# Side-chain changes in a nanobody against a DUF695 protein

Our target was a DUF695 domain-containing protein from the Bacteroidota/Chlorobiota group: MSWDIVLFNSNQRINSPEDVDEDLLIPVLFSEIFETHFKNIIKKDNHREIKGEDYSIMYFADDEPASNTLLFLYGENAIYPIIDLAIKNNWQVFDTALNEMIDLQNPSKNGYKNFQTYLNQILNN

The starting binder was this nanobody: QWQLVESGGGLVQAGGSLRLSCTASGFAVSKNLMGWYRQTAGNEREWVALIFRGGLLFYADSVKGRFTISRDNAKNTVYLQMNSLKPEDTAVYYCTARLVDRETGESYRYWGQGTPVTVSS

Modelled complex:
């Protein structure tokens, strides 16, 4: 099961999805930025997979600029390359399972352990 | 002139299902943030589910795994499929859109009139 996150390209401070004004989000070609930044990307149709040593990140390629995109993270170390890229591009990162923005300065606080704790709560509830 | 019309509410037993519909007029649901909020007596409206222009979906913690938001662009309609209903889901459900006033450039949340849902134990 993946850890699903959303990237937002915005100068507005986002605290939750209900606060987002999509007209204030800034479109960008996420796929081009990913392909410039990551060297090991497997491509099949519109599916993309960034492969790391102990993680992978799946996403759908876009042909048009978008202001947000969904990433499917596998392995707890998948979040750190995404946080690095988000800092460089001034993106904000949202954890869809926990409904929380990821703290880019304290990423271990919202890491894979928090997602696993959430899954255990849903499965035992 | 913008309009949101909800339907599909009613009385249902716990564990049952309902499907809410929201038909928009005056704007395209595919080009605007659409969503569902709910309100219980004495409380503020709370966010339930959102669908962004690009199709991204967001759910409140209390409904994840049970509710599904979707849209049909040809019918200009947004749906909320509510499964495994609990008495705590009893509320008036409101369809919402975030729309932009072209003259001022400001965005506003626009609301339907609401459709009541009662879940009995």

The site had two parts. One was an acidic stretch of the target, with E18, D21, E22 and D23 set around P17 and V20. The other was a largely hydrophobic surface on its strands, including V6, F8, L70 and F94. The binder's CDR2 reached both, while CDR3 met the acidic stretch. Numbering is sequential along each chain and follows no antibody scheme.

All structures and outcomes here were computed, so experiments might tell a different story. Each step started from the best design so far, and only predicted improvements were carried forward.

## Step 1: L33N/R98Y

The predicted interaction suffered with L33N/R98Y. Binder R98 had hydrogen-bonded to the target's V20 backbone and rested against D21, while binder L33 only grazed the site. The variant could not be placed reliably, and neither change could be blamed alone.

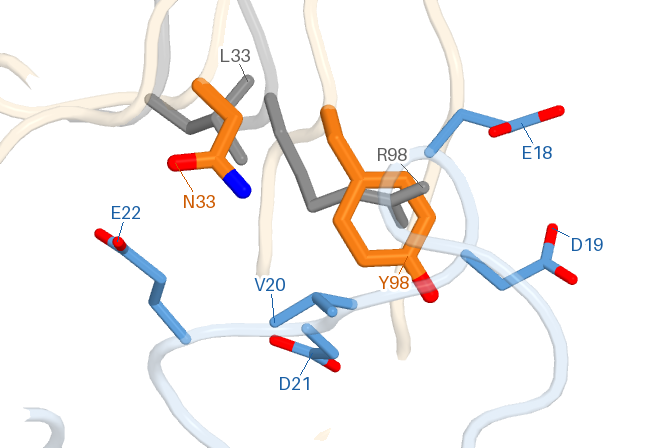
L33N/R98Y beside target E18 through E22, with old side chains in gray, new ones in orange and target residues in blue. The close-ups each come from a single predicted structure, whose polar contacts are dashed; the text follows the consensus of the predictions, so the two can differ.

## Step 2: L50W/F58E

For L50W/F58E, the prediction was a loss of affinity. Binder L50 had lain against target P17 and E18, and binder F58 against target V6, F8, P17 and F94. No dependable pose emerged, but crowding at 50 or a charge among hydrophobic groups at 58 could have been responsible.

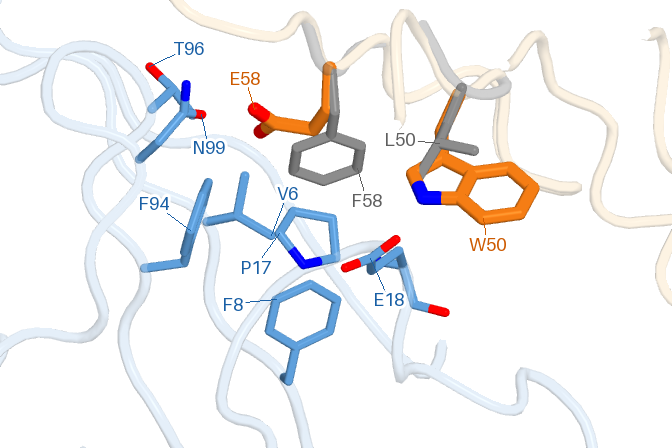
L50W/F58E laid onto the earlier pose, near target V6, F8, P17, E18 and F94.

## Step 3: F52S

With F52S, the binder was expected to bind less tightly. The ring had covered target F8, V20 and E22. Serine was probably too small to replace it, though the variant's placement was uncertain.

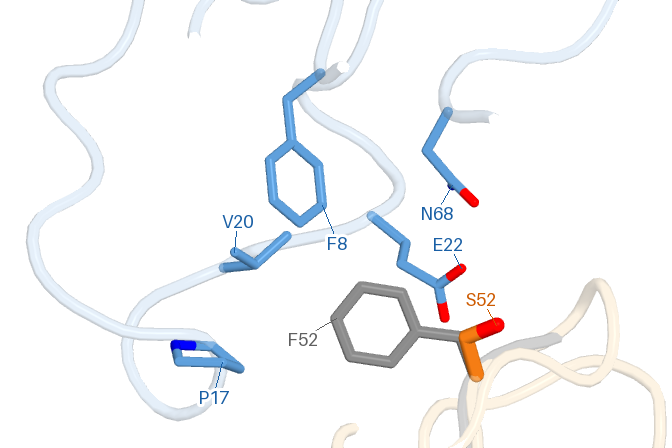
F52S laid onto the earlier pose, near target F8, V20 and E22.

## Step 4: F58S

Weaker binding was computed for F58S. Again there was no trustworthy pose, but this time position 58 had changed alone, suggesting that the ring's cover of target V6, F8, P17 and F94 mattered in itself.

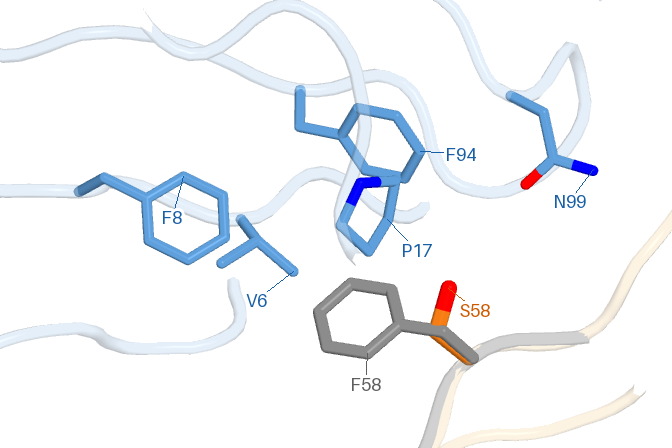
F58S laid onto the earlier pose, near target V6, F8, P17 and F94.

## Step 5: R109K

The modelled interaction benefited from R109K, and the change was kept. Arginine had hydrogen-bonded to the backbone of target E18, whereas lysine formed a salt bridge with its side chain. Both are positive, so the gain presumably came from where the charge sat.

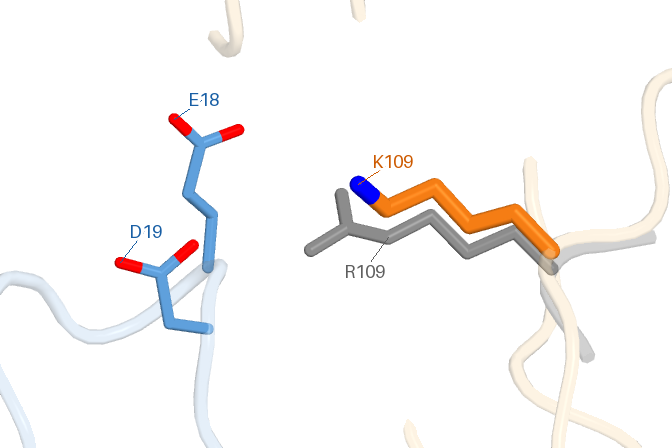
R109K beside target E18 and D19.

## Step 6: F52Y/R98Y

The predicted outcome of F52Y/R98Y was lower affinity. Binder Y52 preserved the ring's packing and added a hydrogen bond to the target's P17 backbone. Binder Y98, however, gave up arginine's contact with target D21 and only brushed E18, and binder L56 left target N68. Removing a positive charge near the acids was a plausible cost, though not an isolated one.

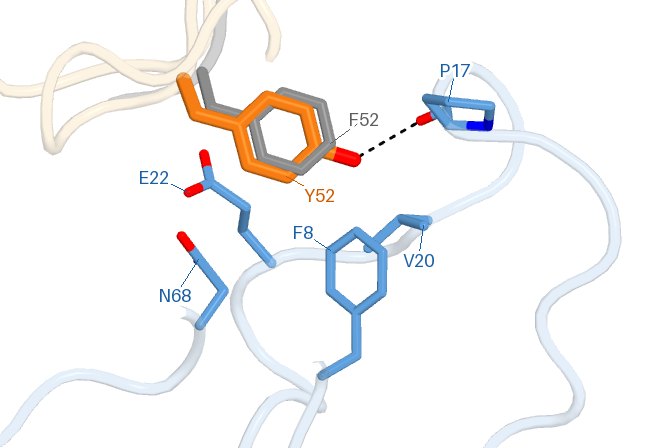
F52Y among target F8, P17, V20 and E22.

## Step 7: V100R

With V100R, the binder was expected to bind far more tightly, and this became the best design so far. Valine had hardly reached target D23. Arginine lay against it and formed salt bridges with both D21 and D23, apparently supplying the length and charge those acids called for. Nearby contacts shifted too: binder F52 gained target P17, and binder R98 traded packing against target D21 for a hydrogen bond to the E18 backbone.

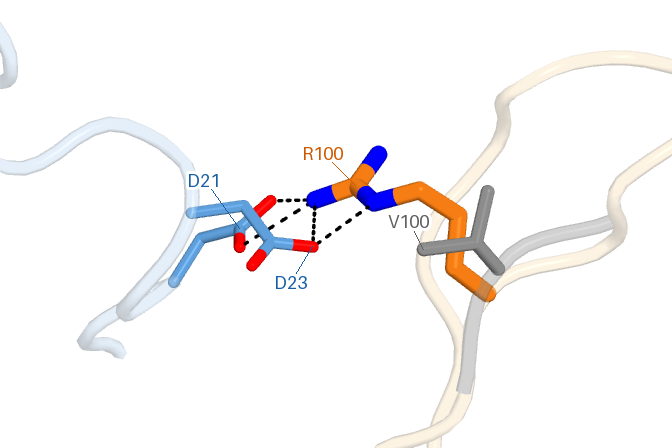
V100R beside target D21 and D23.

## Step 8: F52K

Much weaker binding was computed for F52K. Phenylalanine had nestled among target F8, P17, V20 and E22, and the lysine variant found no reliable pose. Even with an acid nearby, this mostly nonpolar spot seemed a poor home for a charge.

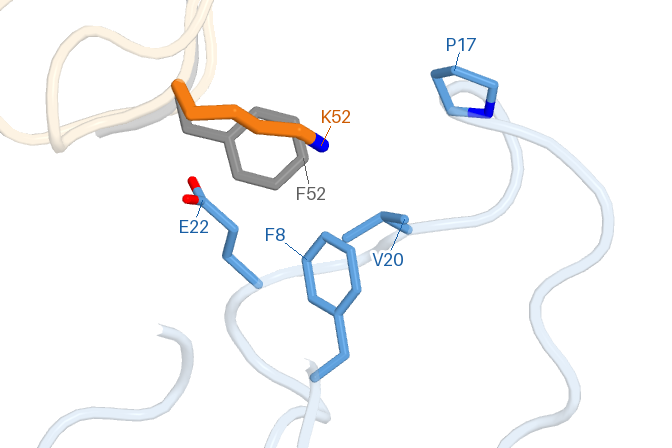
F52K with target F8, P17, V20 and E22.

## Step 9: L33K/L50R

The predicted interaction suffered under L33K/L50R. Binder K33 turned a glancing contact into a hydrogen bond with the target's E18 backbone. Binder R50 replaced leucine's packing with bonds to the backbone of target P17, E18 and V20 and a salt bridge to E22. Meanwhile, binder R53 lost its own bridge to that acid, and binder F52 and L56 lost some packing. The new polar contacts may not have repaid what they displaced.

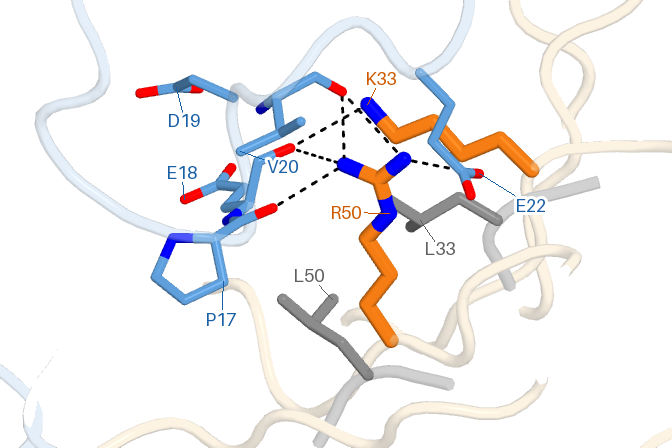
L33K/L50R near target P17, E18, V20 and E22.

## Step 10: R98T

For R98T, a loss of affinity was predicted. Arginine had hydrogen-bonded to the backbone of target E18 and V20, while threonine, probably too short, held no lasting contact. The salt bridge from binder K109 to target E18 also disappeared.

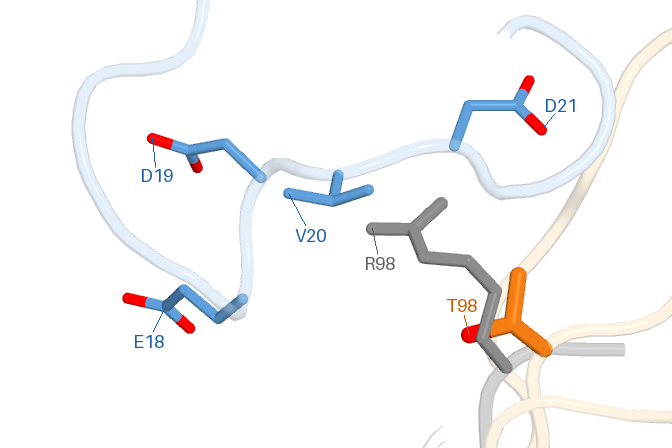
R98T beside target E18 through D21.

## Step 11: F52W/R100K

With F52W/R100K, we had a binder expected to hold less tightly. Tryptophan retained the old ring's contacts, reached target L25 and bonded to the P17 backbone, while lysine preserved the bridges to target D21 and D23. But binder L56 lost target L70, and binder F58 lost target V6. The larger ring may have unsettled its neighbours, although a cost from lysine could not be excluded.

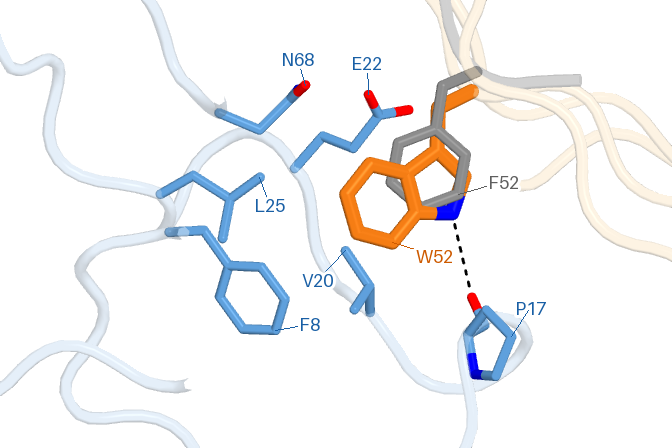
F52W among target F8, P17, V20, E22 and L25.

## Step 12: S107R/K109I

Essentially unaltered binding was computed for S107R/K109I, so the pair was not kept. Where serine had skimmed target D21, arginine formed a salt bridge with it and bonded to the V20 backbone. Isoleucine abandoned lysine's bridge to target E18, which binder R98 took up. Gains and losses seemed to cancel.

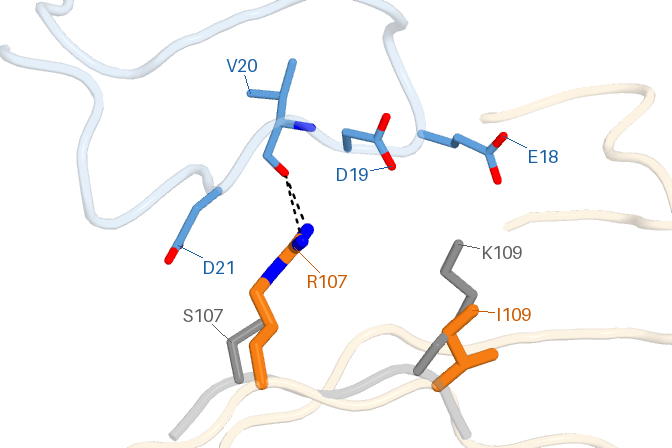
S107R/K109I beside target E18 through D21.

## Step 13: R98D

The modelled interaction suffered badly with R98D. The arginine that had bonded to the backbone of target E18 and V20 was gone, and no pose could be trusted. Since the drop exceeded that with neutral threonine, repulsion from the acidic stretch was a likely extra penalty.

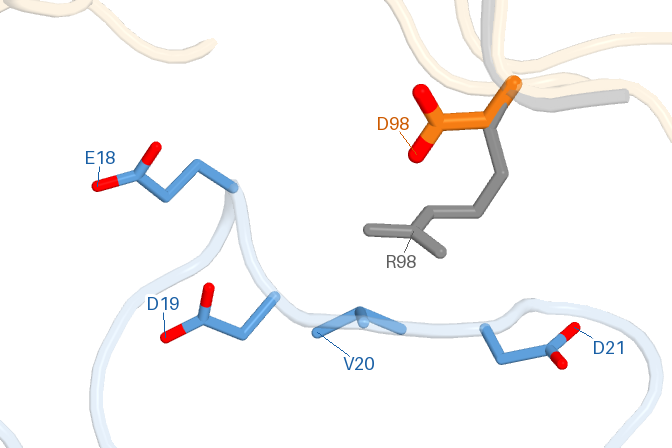
R98D laid onto the earlier pose, near target E18 through D21.

## Step 14: R100H

The prediction for R100H was reduced affinity. Histidine still touched target D23 and hydrogen-bonded to it, but the salt bridges to D21 and D23 vanished. A shorter, mostly neutral side chain apparently could not serve both acids.

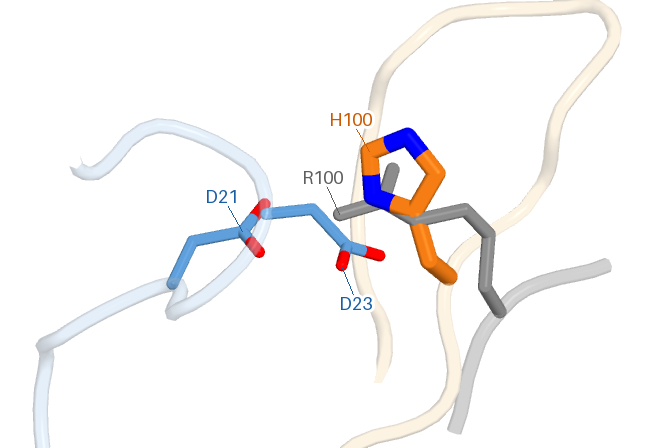
R100H beside target D21 and D23.

## Step 15: F52W/R98M

With F52W/R98M, the binder was expected to bind far less tightly. Tryptophan again reached target L25 and the P17 backbone but now missed F8, and binder L56 and F58 again lost packing. Methionine merely grazed target E18, making none of arginine's backbone bonds. Disturbing both parts of the site at once may explain the size of the drop.

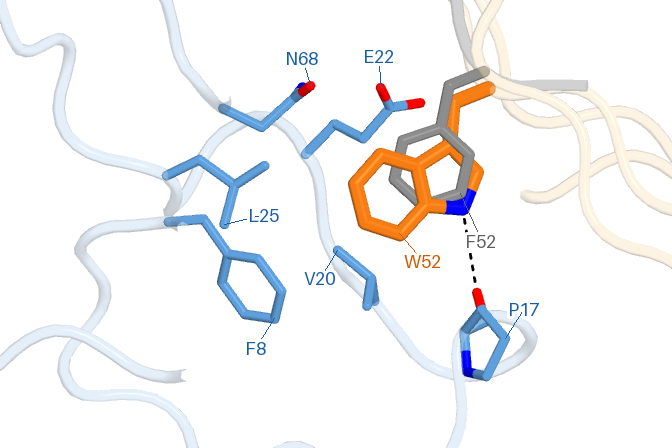
F52W with target F8, P17, V20, E22 and L25.

## Step 16: L33E/L56I

Tighter binding was computed for L33E/L56I, and both changes were carried forward. Isoleucine held leucine's contacts with target V6, N68 and L70 and added T69. At 33, where leucine had made little contact, glutamate pressed against target E22 and bonded to its backbone. Binder K64 also gained a hydrogen bond to target N99.

Yet the glutamate sat close to the like charges of target D21 and E22, and binder K109 lost its salt bridge. The contacts thus explained the gain only partly, and neither change could claim it alone.

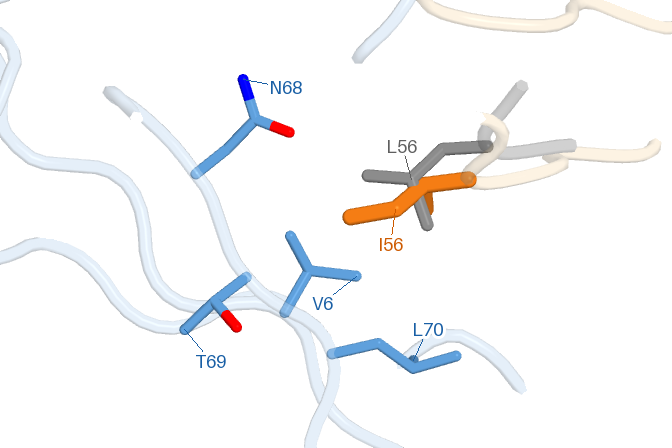
L56I against target V6, N68, T69 and L70.

## Step 17: E33R/R98D

The predicted interaction suffered greatly with E33R/R98D. Binder R33 exchanged glutamate's contacts with target E22 for bonds to the backbone of P17, E18 and V20. Binder D98 lost arginine's hold on target V20 and D21. Arginine at 33 evidently did not rescue a change that had already been very costly alone.

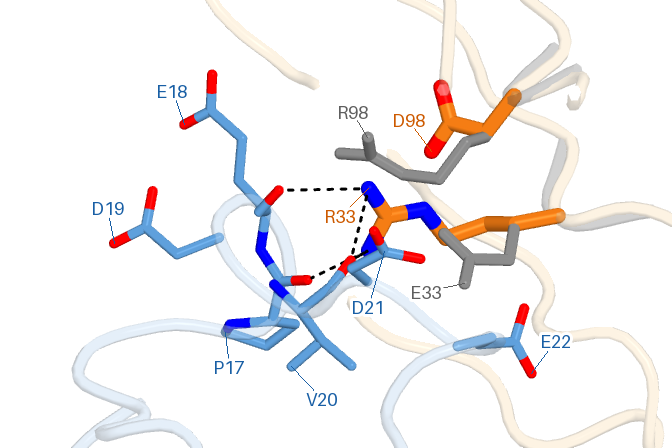
E33R/R98D beside target P17 through E22.

## Step 18: I56T

For I56T, the predicted result was a loss of affinity. Threonine stayed against target V6 and hydrogen-bonded to N68, but gave up the packing with N68, T69 and L70. Nonpolar coverage seemed worth more here than the added bond.

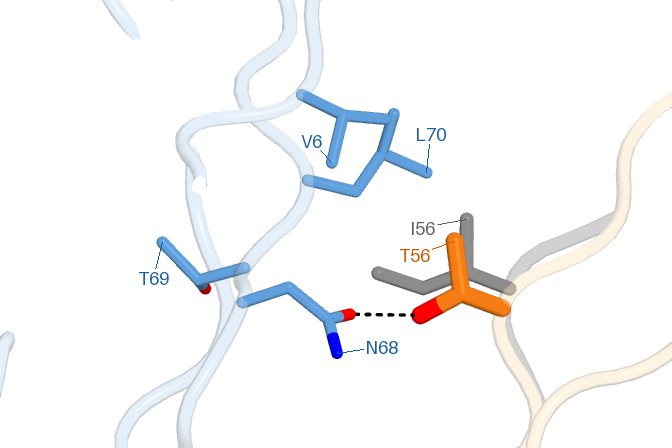
I56T near target V6, N68, T69 and L70.

## The final design and what the target favored

The best design overall came from step 16. It carried L33E/L56I/V100R/R109K, had a confidently modelled interface and was predicted to bind far better than the start.

Its sequence was: QWQLVESGGGLVQAGGSLRLSCTASGFAVSKNEMGWYRQTAGNEREWVALIFRGGILFYADSVKGRFTISRDNAKNTVYLQMNSLKPEDTAVYYCTARLRDRETGESYKYWGQGTPVTVSS

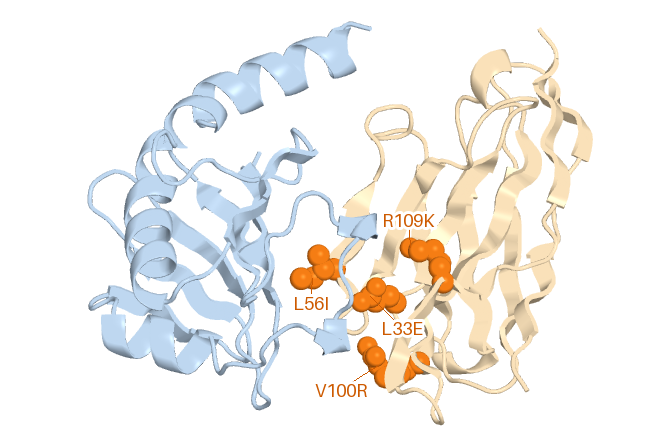
The final complex, with the target in pale blue, the binder in pale orange and side chains that differ from the start as orange spheres.

So what did this target want? Over its hydrophobic surface, the predictions favored phenylalanine at binder positions 52 and 58 and aliphatic side chains at 50 and 56. Small polar replacements at 52, 56 or 58 hurt, and lysine at 52 hurt badly. Larger rings at 52 and replacements for L50 also fared worse, though they were only tried in pairs.

Along the acidic stretch, the predictions favored long, positive binder side chains: arginine at 98 for the target's backbone, arginine at 100 for target D21 and D23, and lysine over arginine at 109. Aspartate at 98 was especially to be avoided, although glutamate at 33 was accommodated alongside I56. Extra hydrogen bonds alone were a poor guide, and the favored designs added contacts while keeping the binder's two central phenylalanines and R98 in place.